Mutating a minibinder against Mycoplasma pneumoniae S.MpnORF289P

The surface this binder covers is mostly helical: a strip of isoleucine, leucine and aromatic side chains, with lysines toward one end and several glutamates toward the other. It belongs to the N-terminus of S.MpnORF289P, a putative type I specificity subunit from Mycoplasma pneumoniae.

Target sequence: MQIKTYKIKDICDIKRGRVISKLYIKNNPGEFPVYSSATVNNGEIGRIKDCDLKGEYVTWTTDGAQAGSVFYRNGQFNATNVCGILKVNNDEIYPKFLAYALRLKAPKFVNYACPIPKLMQGTLAEIELDFTSKKIQEKIATILDTFTELSAELSAELSAELSAELRERKKQYVFYSDYLLNPKNWK

Starting binder: QEKKLSAEDKKLSFTVASLIATGYPDPSLEKPEDEVLELFKKKSTDPKKLRKAFRKFVKAFEPYMKRKKINDPDIIKKYEEAKELLKKN

Modelled complex:
Amino acid sequence: MQIKTYKIKDICDIKRGRVISKLYIKNNPGEFPVYSSATVNNGEIGRIKDCDLKGEYVTWTTDGAQAGSVFYRNGQFNATNVCGILKVNNDEIYPKFLAYALRLKAPKFVNYACPIPKLMQGTLAEIELDFTSKKIQEKIATILDTFTELSAELSAELSAELSAELRERKKQYVFYSDYLLNPKNWK
Amino acid sequence: QEKKLSAEDKKLSFTVASLIATGYPDPSLEKPEDEVLELFKKKSTDPKKLRKAFRKFVKAFEPYMKRKKINDPDIIKKYEEAKELLKKN
Repeated sequence: MQIKTYKIKDICDIKRGRVISKLYIKNNPGEFPVYSSATVNNGEIGRIKDCDLKGEYVTWTTDGAQAGSVFYRNGQFNATNVCGILKVNNDEIYPKFLAYALRLKAPKFVNYACPIPKLMQGTLAEIELDFTSKKIQEKIATILDTFTELSAELSAELSAELSAELRERKKQYVFYSDYLLNPKNWK
Repeated sequence: QEKKLSAEDKKLSFTVASLIATGYPDPSLEKPEDEVLELFKKKSTDPKKLRKAFRKFVKAFEPYMKRKKINDPDIIKKYEEAKELLKKN
């Protein structure tokens, strides 16, 4: 099985979102989500009438207590200046696999020396990730999607028994995510 | 969202996904694995199709465990759990 190592800057176009104030969001309601530095509600802080971005992206939070959080985005949306934006520009990279792999690695590069934690674009651009064939990237992403989707359904159906089941499934996700995304296990 | 999988079928899906992750990658599992993953990718809620694909995968997983000499009690427990859940339909 052939494994290739890439820096983020070599497989993605990288940029930041624009300034979108809370007042602007309040005064310009619409259907398109705005992503910023928050992680609750899948990172959505509001919806506006504008649509700056369309298509498949990976975003990360650049500033705040939850800096280094990585999300897969596919649709029409907006990002603030504290939300970084990755557009995959290499046909051998499956964007959803990138999102999962970067989600594990990015937190290790967060700078906690500042009063507000940061993962700056220049630092993220130099992160190295290992990739196998695109077919295998897609399979791994599908397995991880299954755990994520089923865990979300269990959370929506809260009970004492389901809460215990949810805790068990979250442990499984952490274990299998670490296993599947470790290149040593691709042999 | 018109239909949801039953709680039992959700548990079965988790268990089968765990077994797929455990055996990944192995050529002997590829075909039944691909059938299951395609249904997961499509987000199928058809219990008949899912269970049919799960049975094919679990059936292939048994000789895989023997060939790899799998002795991990957690893996064996998940395999037996999947077999038991599949007996119900």

The structures and binding outcomes here are all computed predictions, with no measured affinities behind them.

The binder has 89 residues and meets the target mainly through its first two helices and adjoining loops. Every mutation is in the binder, and every residue numbered above 89 is the target's. Each round starts from the best design so far, the incumbent, and is judged against it.

1. Serine 18 to phenylalanine replaces a small helix 1 residue that rests against target Tyr176. The modeled complex suggests that binding is about the same, so the starting design stays the incumbent. The new ring cannot be placed reliably, which leaves no structural explanation to offer.

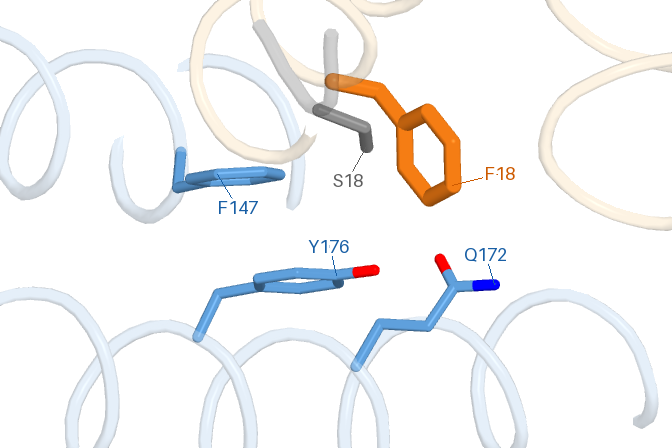
Serine 18 to phenylalanine, with the old side chain in gray, the new one in orange, and target Phe147, Gln172 and Tyr176 in blue. Throughout, dashed lines are the polar contacts of just the one model drawn; the text counts only contacts that most of the models share.

2. Glutamate 30 to isoleucine, in helix 2, changes a residue that forms salt bridges with target Lys135 and Lys139. Predicted binding is essentially unaffected, and the mutation is dropped. Ile30 finds no lasting partner, while elsewhere binder Lys41 pairs with Glu138. The original bridges may be worth little, as is common when water competes for surface charges.

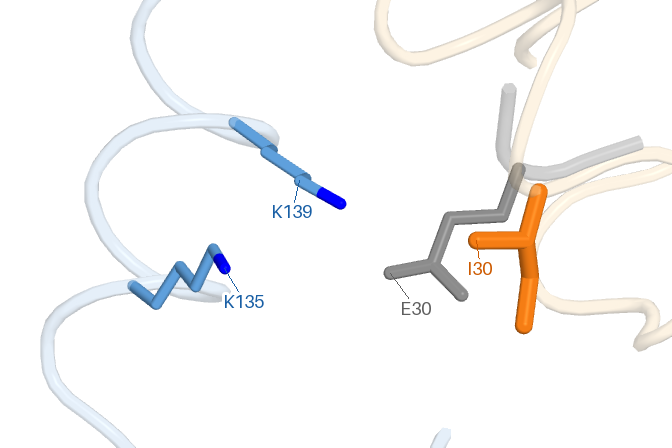
Glutamate 30 to isoleucine, with target Lys135 and Lys139.

3. Phenylalanine 14 to valine shrinks a helix 1 side chain lying against target Phe147, Leu150 and Arg169. The change seems to do next to nothing in the prediction, so Phe14 stays. Valine reaches those same residues, which may be why the ring can go at no clear cost.

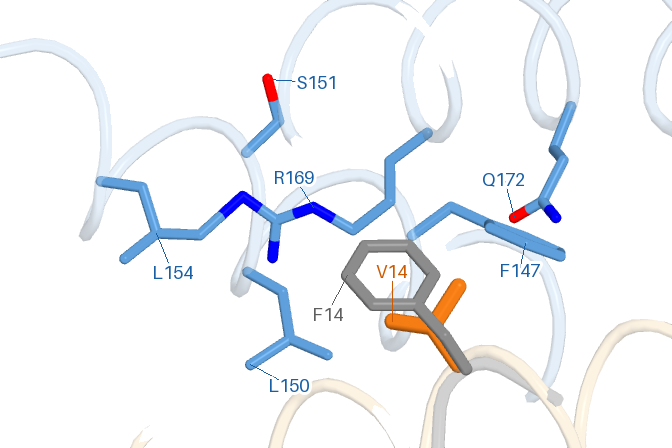
Phenylalanine 14 to valine, with target residues including Phe147, Leu150 and Arg169.

4. Lysine 41 to isoleucine alters a helix 2 residue that only grazes target Thr142. The model indicates no real change in binding, and the incumbent stands. Ile41 settles against Thr142, but binder Ala17 loses Phe147 and Lys10 loses its bridge to Glu153, so gains and losses may cancel.

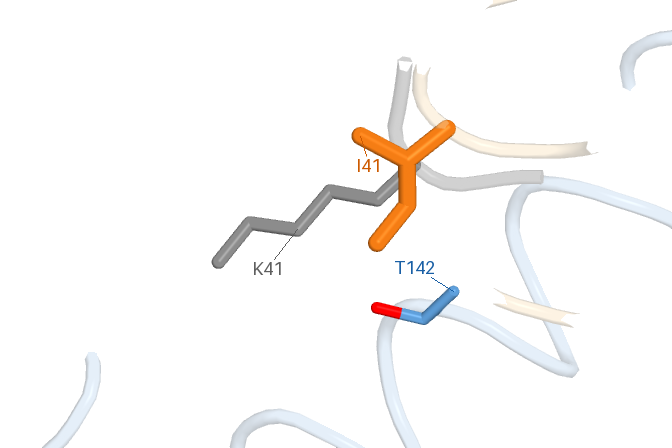
Lysine 41 to isoleucine, with target Thr142.

5. Phenylalanine 14 to tryptophan comes with alanine 17 to leucine, about a turn along helix 1. Both old residues touch target Phe147, and Phe14 also meets Leu150 and Arg169. With this pair, predicted binding improves greatly, and the design becomes the incumbent. Trp14 keeps the old partners and adds packing and a hydrogen bond with Gln172, while Leu17 spans Ile143, Thr146 and Phe147. The larger side chains probably bury the hydrophobic strip more fully, and the indole offers a hydrogen bond donor that phenylalanine lacks. Neither mutation is tested alone, so the credit belongs to the pair.

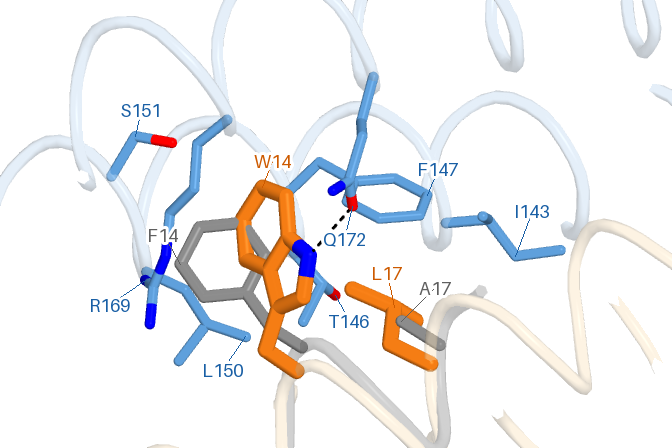
Phenylalanine 14 to tryptophan and alanine 17 to leucine, with target Ile143, Thr146, Phe147, Leu150, Arg169 and Gln172.

6. Threonine 15 to isoleucine changes a helix 1 position with no persistent target contact. The change seems to help predicted binding slightly, and it is carried forward. Ile15 has no regular partner either, so contacts do not explain the gain. Isoleucine generally suits a helix better than threonine does, but that is only a guess at the cause.

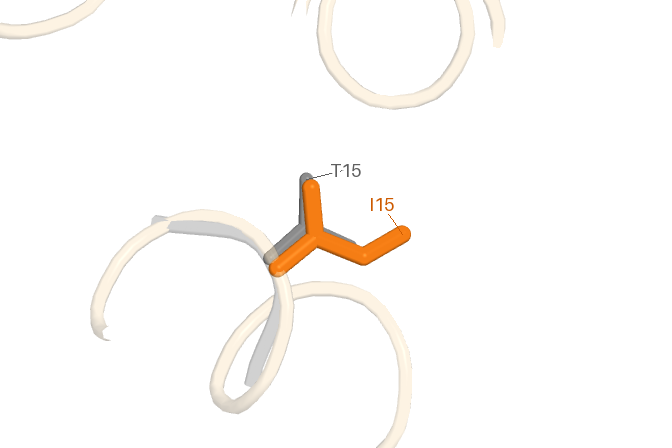
Threonine 15 to isoleucine, with no target residue near enough to draw.

7. Alanine 7 to isoleucine, in helix 1, is paired with threonine 45 to lysine, in the loop after helix 2. Neither old residue engages the target consistently. The modeled complex suggests tighter binding, and both mutations join the incumbent. Ile7 brushes Leu154 and Glu157, Lys45 forms a salt bridge with Glu153, and binder Lys10 gains packing against Leu150, Glu153 and Leu154. An added positive charge plausibly suits this acidic end of the site, though the round cannot separate it from the extra packing.

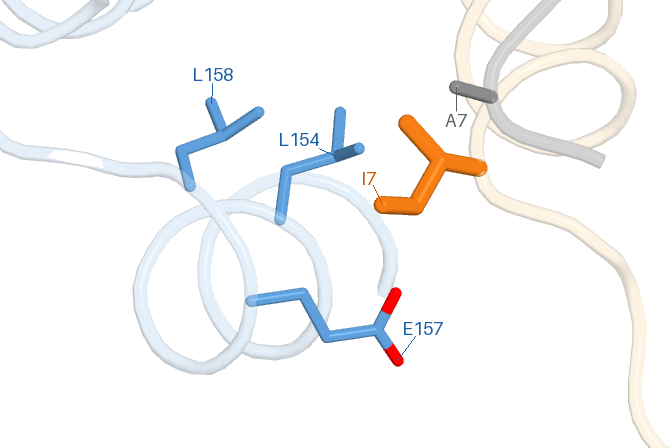
Alanine 7 to isoleucine, with target Leu154, Glu157 and Leu158.

8. Proline 25 to glycine accompanies valine 36 to alanine. Pro25, in the loop after helix 1, lightly touches target Met1, Asn185, Trp186 and Lys187, while Val36 in helix 2 has no stable target contact. Here predicted binding suffers, and both are discarded. Gly25 only skims Lys139, Ala36 stays out of contact, and binder Tyr24 trades Ile136 for Lys187. A more flexible loop may position Tyr24 less well, or the smaller residue at 36 may weaken the binder's own packing.

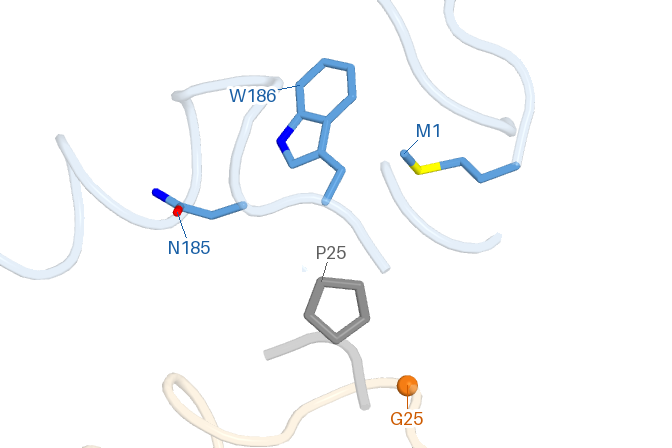
Proline 25 to glycine, with target Met1, Asn185 and Trp186.

9. Alanine 21 to valine is tried with glutamate 30 to tryptophan. Ala21 in helix 1 sits against target Tyr176, and Glu30 bridges to Lys135 and Lys139. The change seems to hurt predicted binding, although this is uncertain, and the incumbent stays. Val21 reaches Phe147 and Leu180 as well as Tyr176, Trp30 lies on target Met1, and binder Tyr24 loses Lys139 and Ile143. Round 2 suggests that those bridges are dispensable, so added bulk at either position disturbing Tyr24 is the likelier cause.

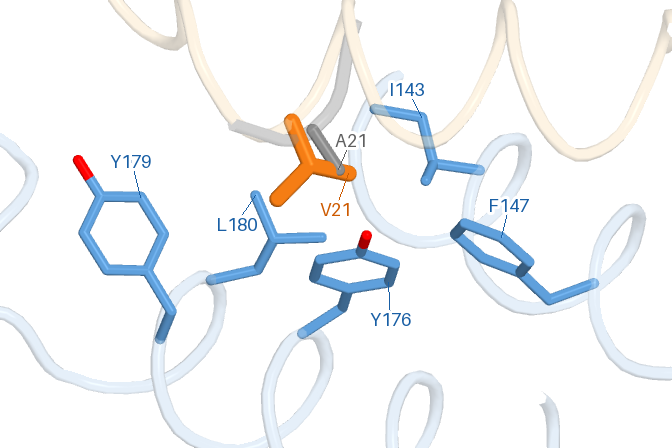
Alanine 21 to valine, with target Ile143, Phe147, Tyr176, Tyr179 and Leu180.

10. Threonine 22 to tryptophan enlarges a helix 1 residue that, in the incumbent, just reaches target Tyr176. The model points to slightly looser binding, so Thr22 is kept. Trp22 makes no dependable contact, and binder Trp14 loses its packing on Arg169 and its hydrogen bond to Gln172. The big ring may nudge the helix out of position while contributing nothing itself.

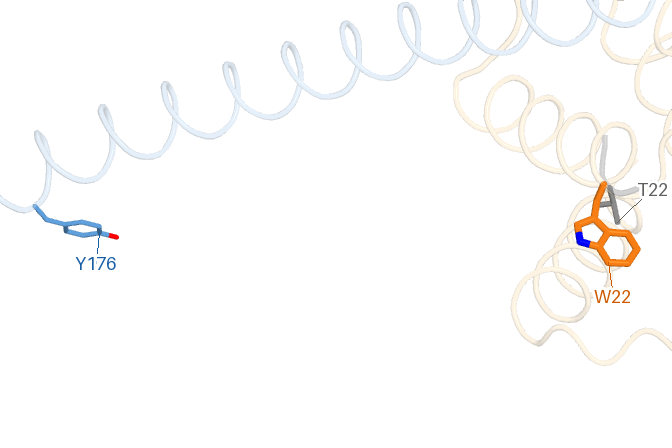
Threonine 22 to tryptophan, with target Tyr176.

11. Lysine 10 to asparagine goes in with lysine 41 to threonine. Lys10 in helix 1 lies along target Leu150, Glu153 and Leu154 and bridges to Glu153 and Glu157, while Lys41 grazes Thr142. Computed binding is largely unaffected, and neither mutation is kept. Asn10 still packs against both leucines and hydrogen bonds to Glu153, Arg169 and the Leu150 backbone, and Thr41 remains a marginal contact. The hydrogen bonds may compensate for the lost salt bridges.

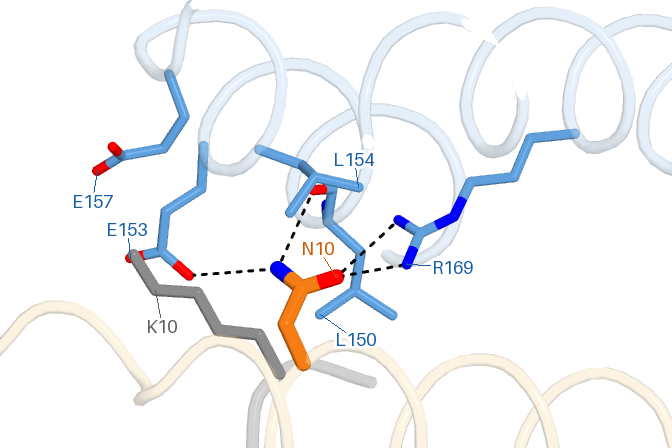
Lysine 10 to asparagine, with target Leu150, Glu153, Leu154, Glu157 and Arg169.

12. Isoleucine 20 to methionine is combined with threonine 22 to leucine. These helix 1 residues lightly touch target Ile143 and Tyr176, respectively. The change seems to hurt predicted binding badly, and it is rejected. Met20 now presses on Ile143, and Leu22 lies against Tyr176 while its backbone hydrogen bonds to Tyr179. However, binder Leu17 and Tyr24 both lose Ile143, Lys43 loses its bridge to Glu149, and binder Glu2 ends up near the like charges of Glu149 and Glu153. Methionine may displace better packing, or bulk at 22 may shift the helix, as suspected in round 10.

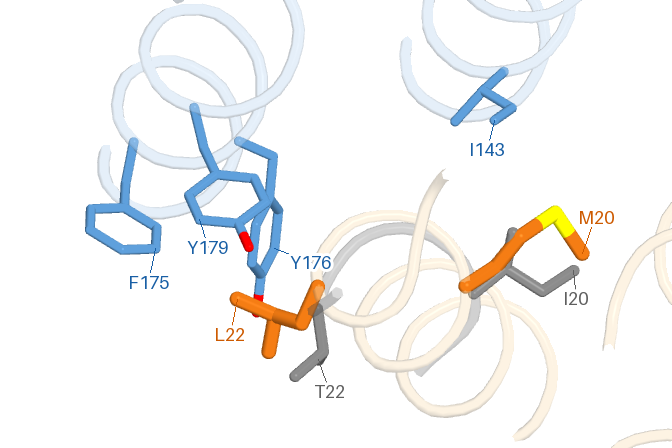
Isoleucine 20 to methionine and threonine 22 to leucine, with target Ile143, Phe175, Tyr176 and Tyr179.

13. Lysine 11 to asparagine replaces a helix 1 residue that forms a salt bridge with target Glu165. The modeled complex suggests binding much like the incumbent's, so Lys11 remains. Asn11 hydrogen bonds to Arg169 instead, apparently exchanging one polar contact for another of similar value.

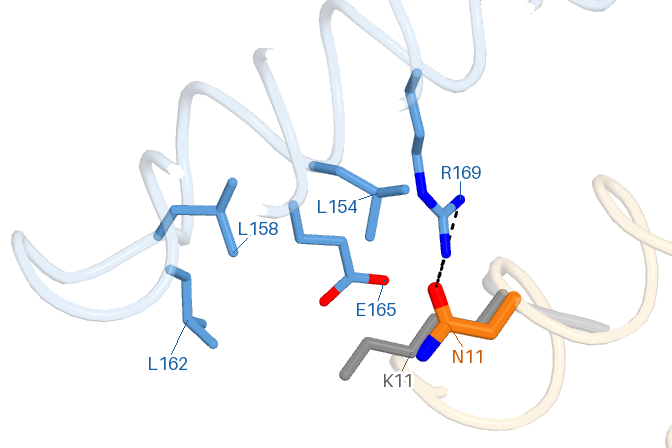
Lysine 11 to asparagine, with target residues including Glu165 and Arg169.

14. Lysine 68 to glutamine neutralizes a helix 3 residue close to the like charge of target Lys187. Predicted binding hardly moves, and the mutation is left out. Gln68 has no consistent target contact. The repulsion may be weak to begin with, since flexible lysines can turn apart, or losses elsewhere, such as binder Tyr24 leaving Ile136, may offset the relief.

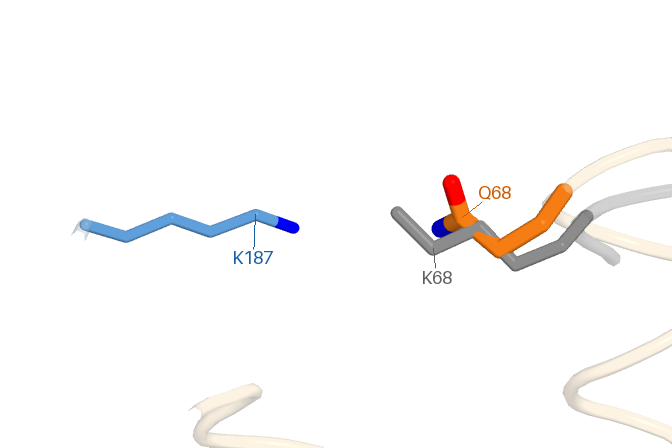
Lysine 68 to glutamine, with target Lys187.

15. Isoleucine 7 to histidine revisits the residue that brushes target Leu154 and Glu157. The change seems to make no real difference to predicted binding, and Ile7 stays. His7 hydrogen bonds to Glu157 and Glu165 and rests on Leu162, but binder Lys10 loses Leu150, Leu154 and its bridge to Glu153. One position's gain probably balances its neighbor's loss.

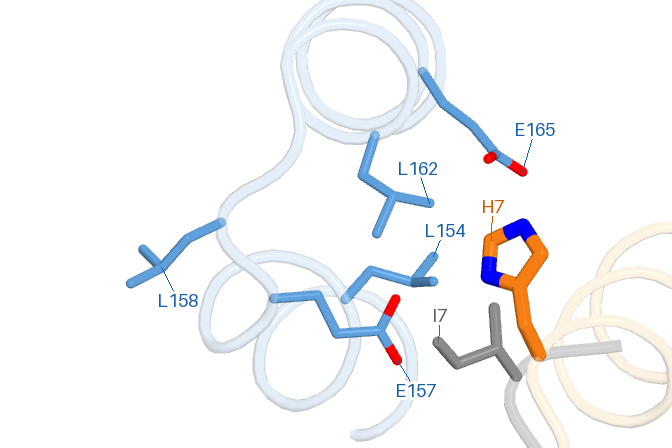
Isoleucine 7 to histidine, with target Leu154, Glu157, Leu158, Leu162 and Glu165.

The best design overall is the incumbent from round 7, which differs from the start at Ile7, Trp14, Ile15, Leu17 and Lys45. It is predicted to bind far better than the starting binder, with moderate confidence in the modeled interface.

Final binder: QEKKLSIEDKKLSWIVLSLIATGYPDPSLEKPEDEVLELFKKKSKDPKKLRKAFRKFVKAFEPYMKRKKINDPDIIKKYEEAKELLKKN

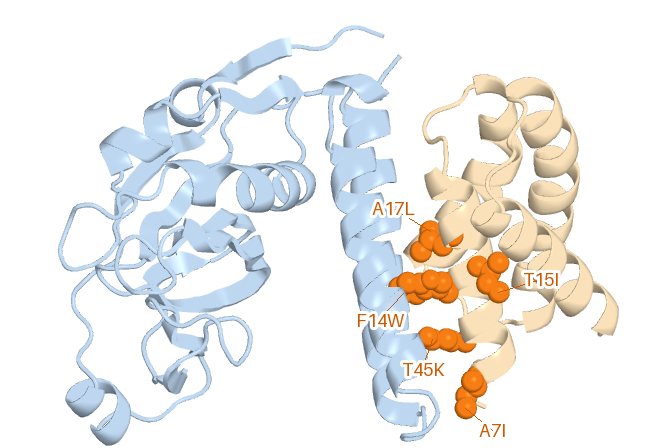
The whole final complex, with the target in pale blue, the binder in pale orange, and side chains that differ from the start as orange spheres.

What the predictions favor most is hydrophobic coverage of target Ile143, Phe147 and Leu150. Binder Trp14 and Leu17 supply it as a pair, with the tryptophan also hydrogen bonding to Gln172. Binder Tyr24, Leu37 and Phe40 extend the coverage from Ile136 to Thr146, although they are never mutated and their importance is inferred from contacts alone.

Around that core, the favored design sets lysines at 10, 11, 43 and 45 against the target's glutamates, and Glu30 and Asp34 against its lysines. Lys45 with Ile7 improves predicted binding, as does Ile15, slightly, away from the interface. Much of the rim looks tolerant: histidine at 7, asparagine at 10 or 11, and isoleucine at 30 or 41 all appear in designs that match the incumbent.

The predictions lean toward leaving Ile20 alone, keeping small residues at 21 and 22, and retaining Pro25 and Val36, though most of that evidence comes from paired mutations. They argue against extra bulk at the end of helix 1, where larger side chains come with lost contacts at Trp14, Leu17 or Tyr24.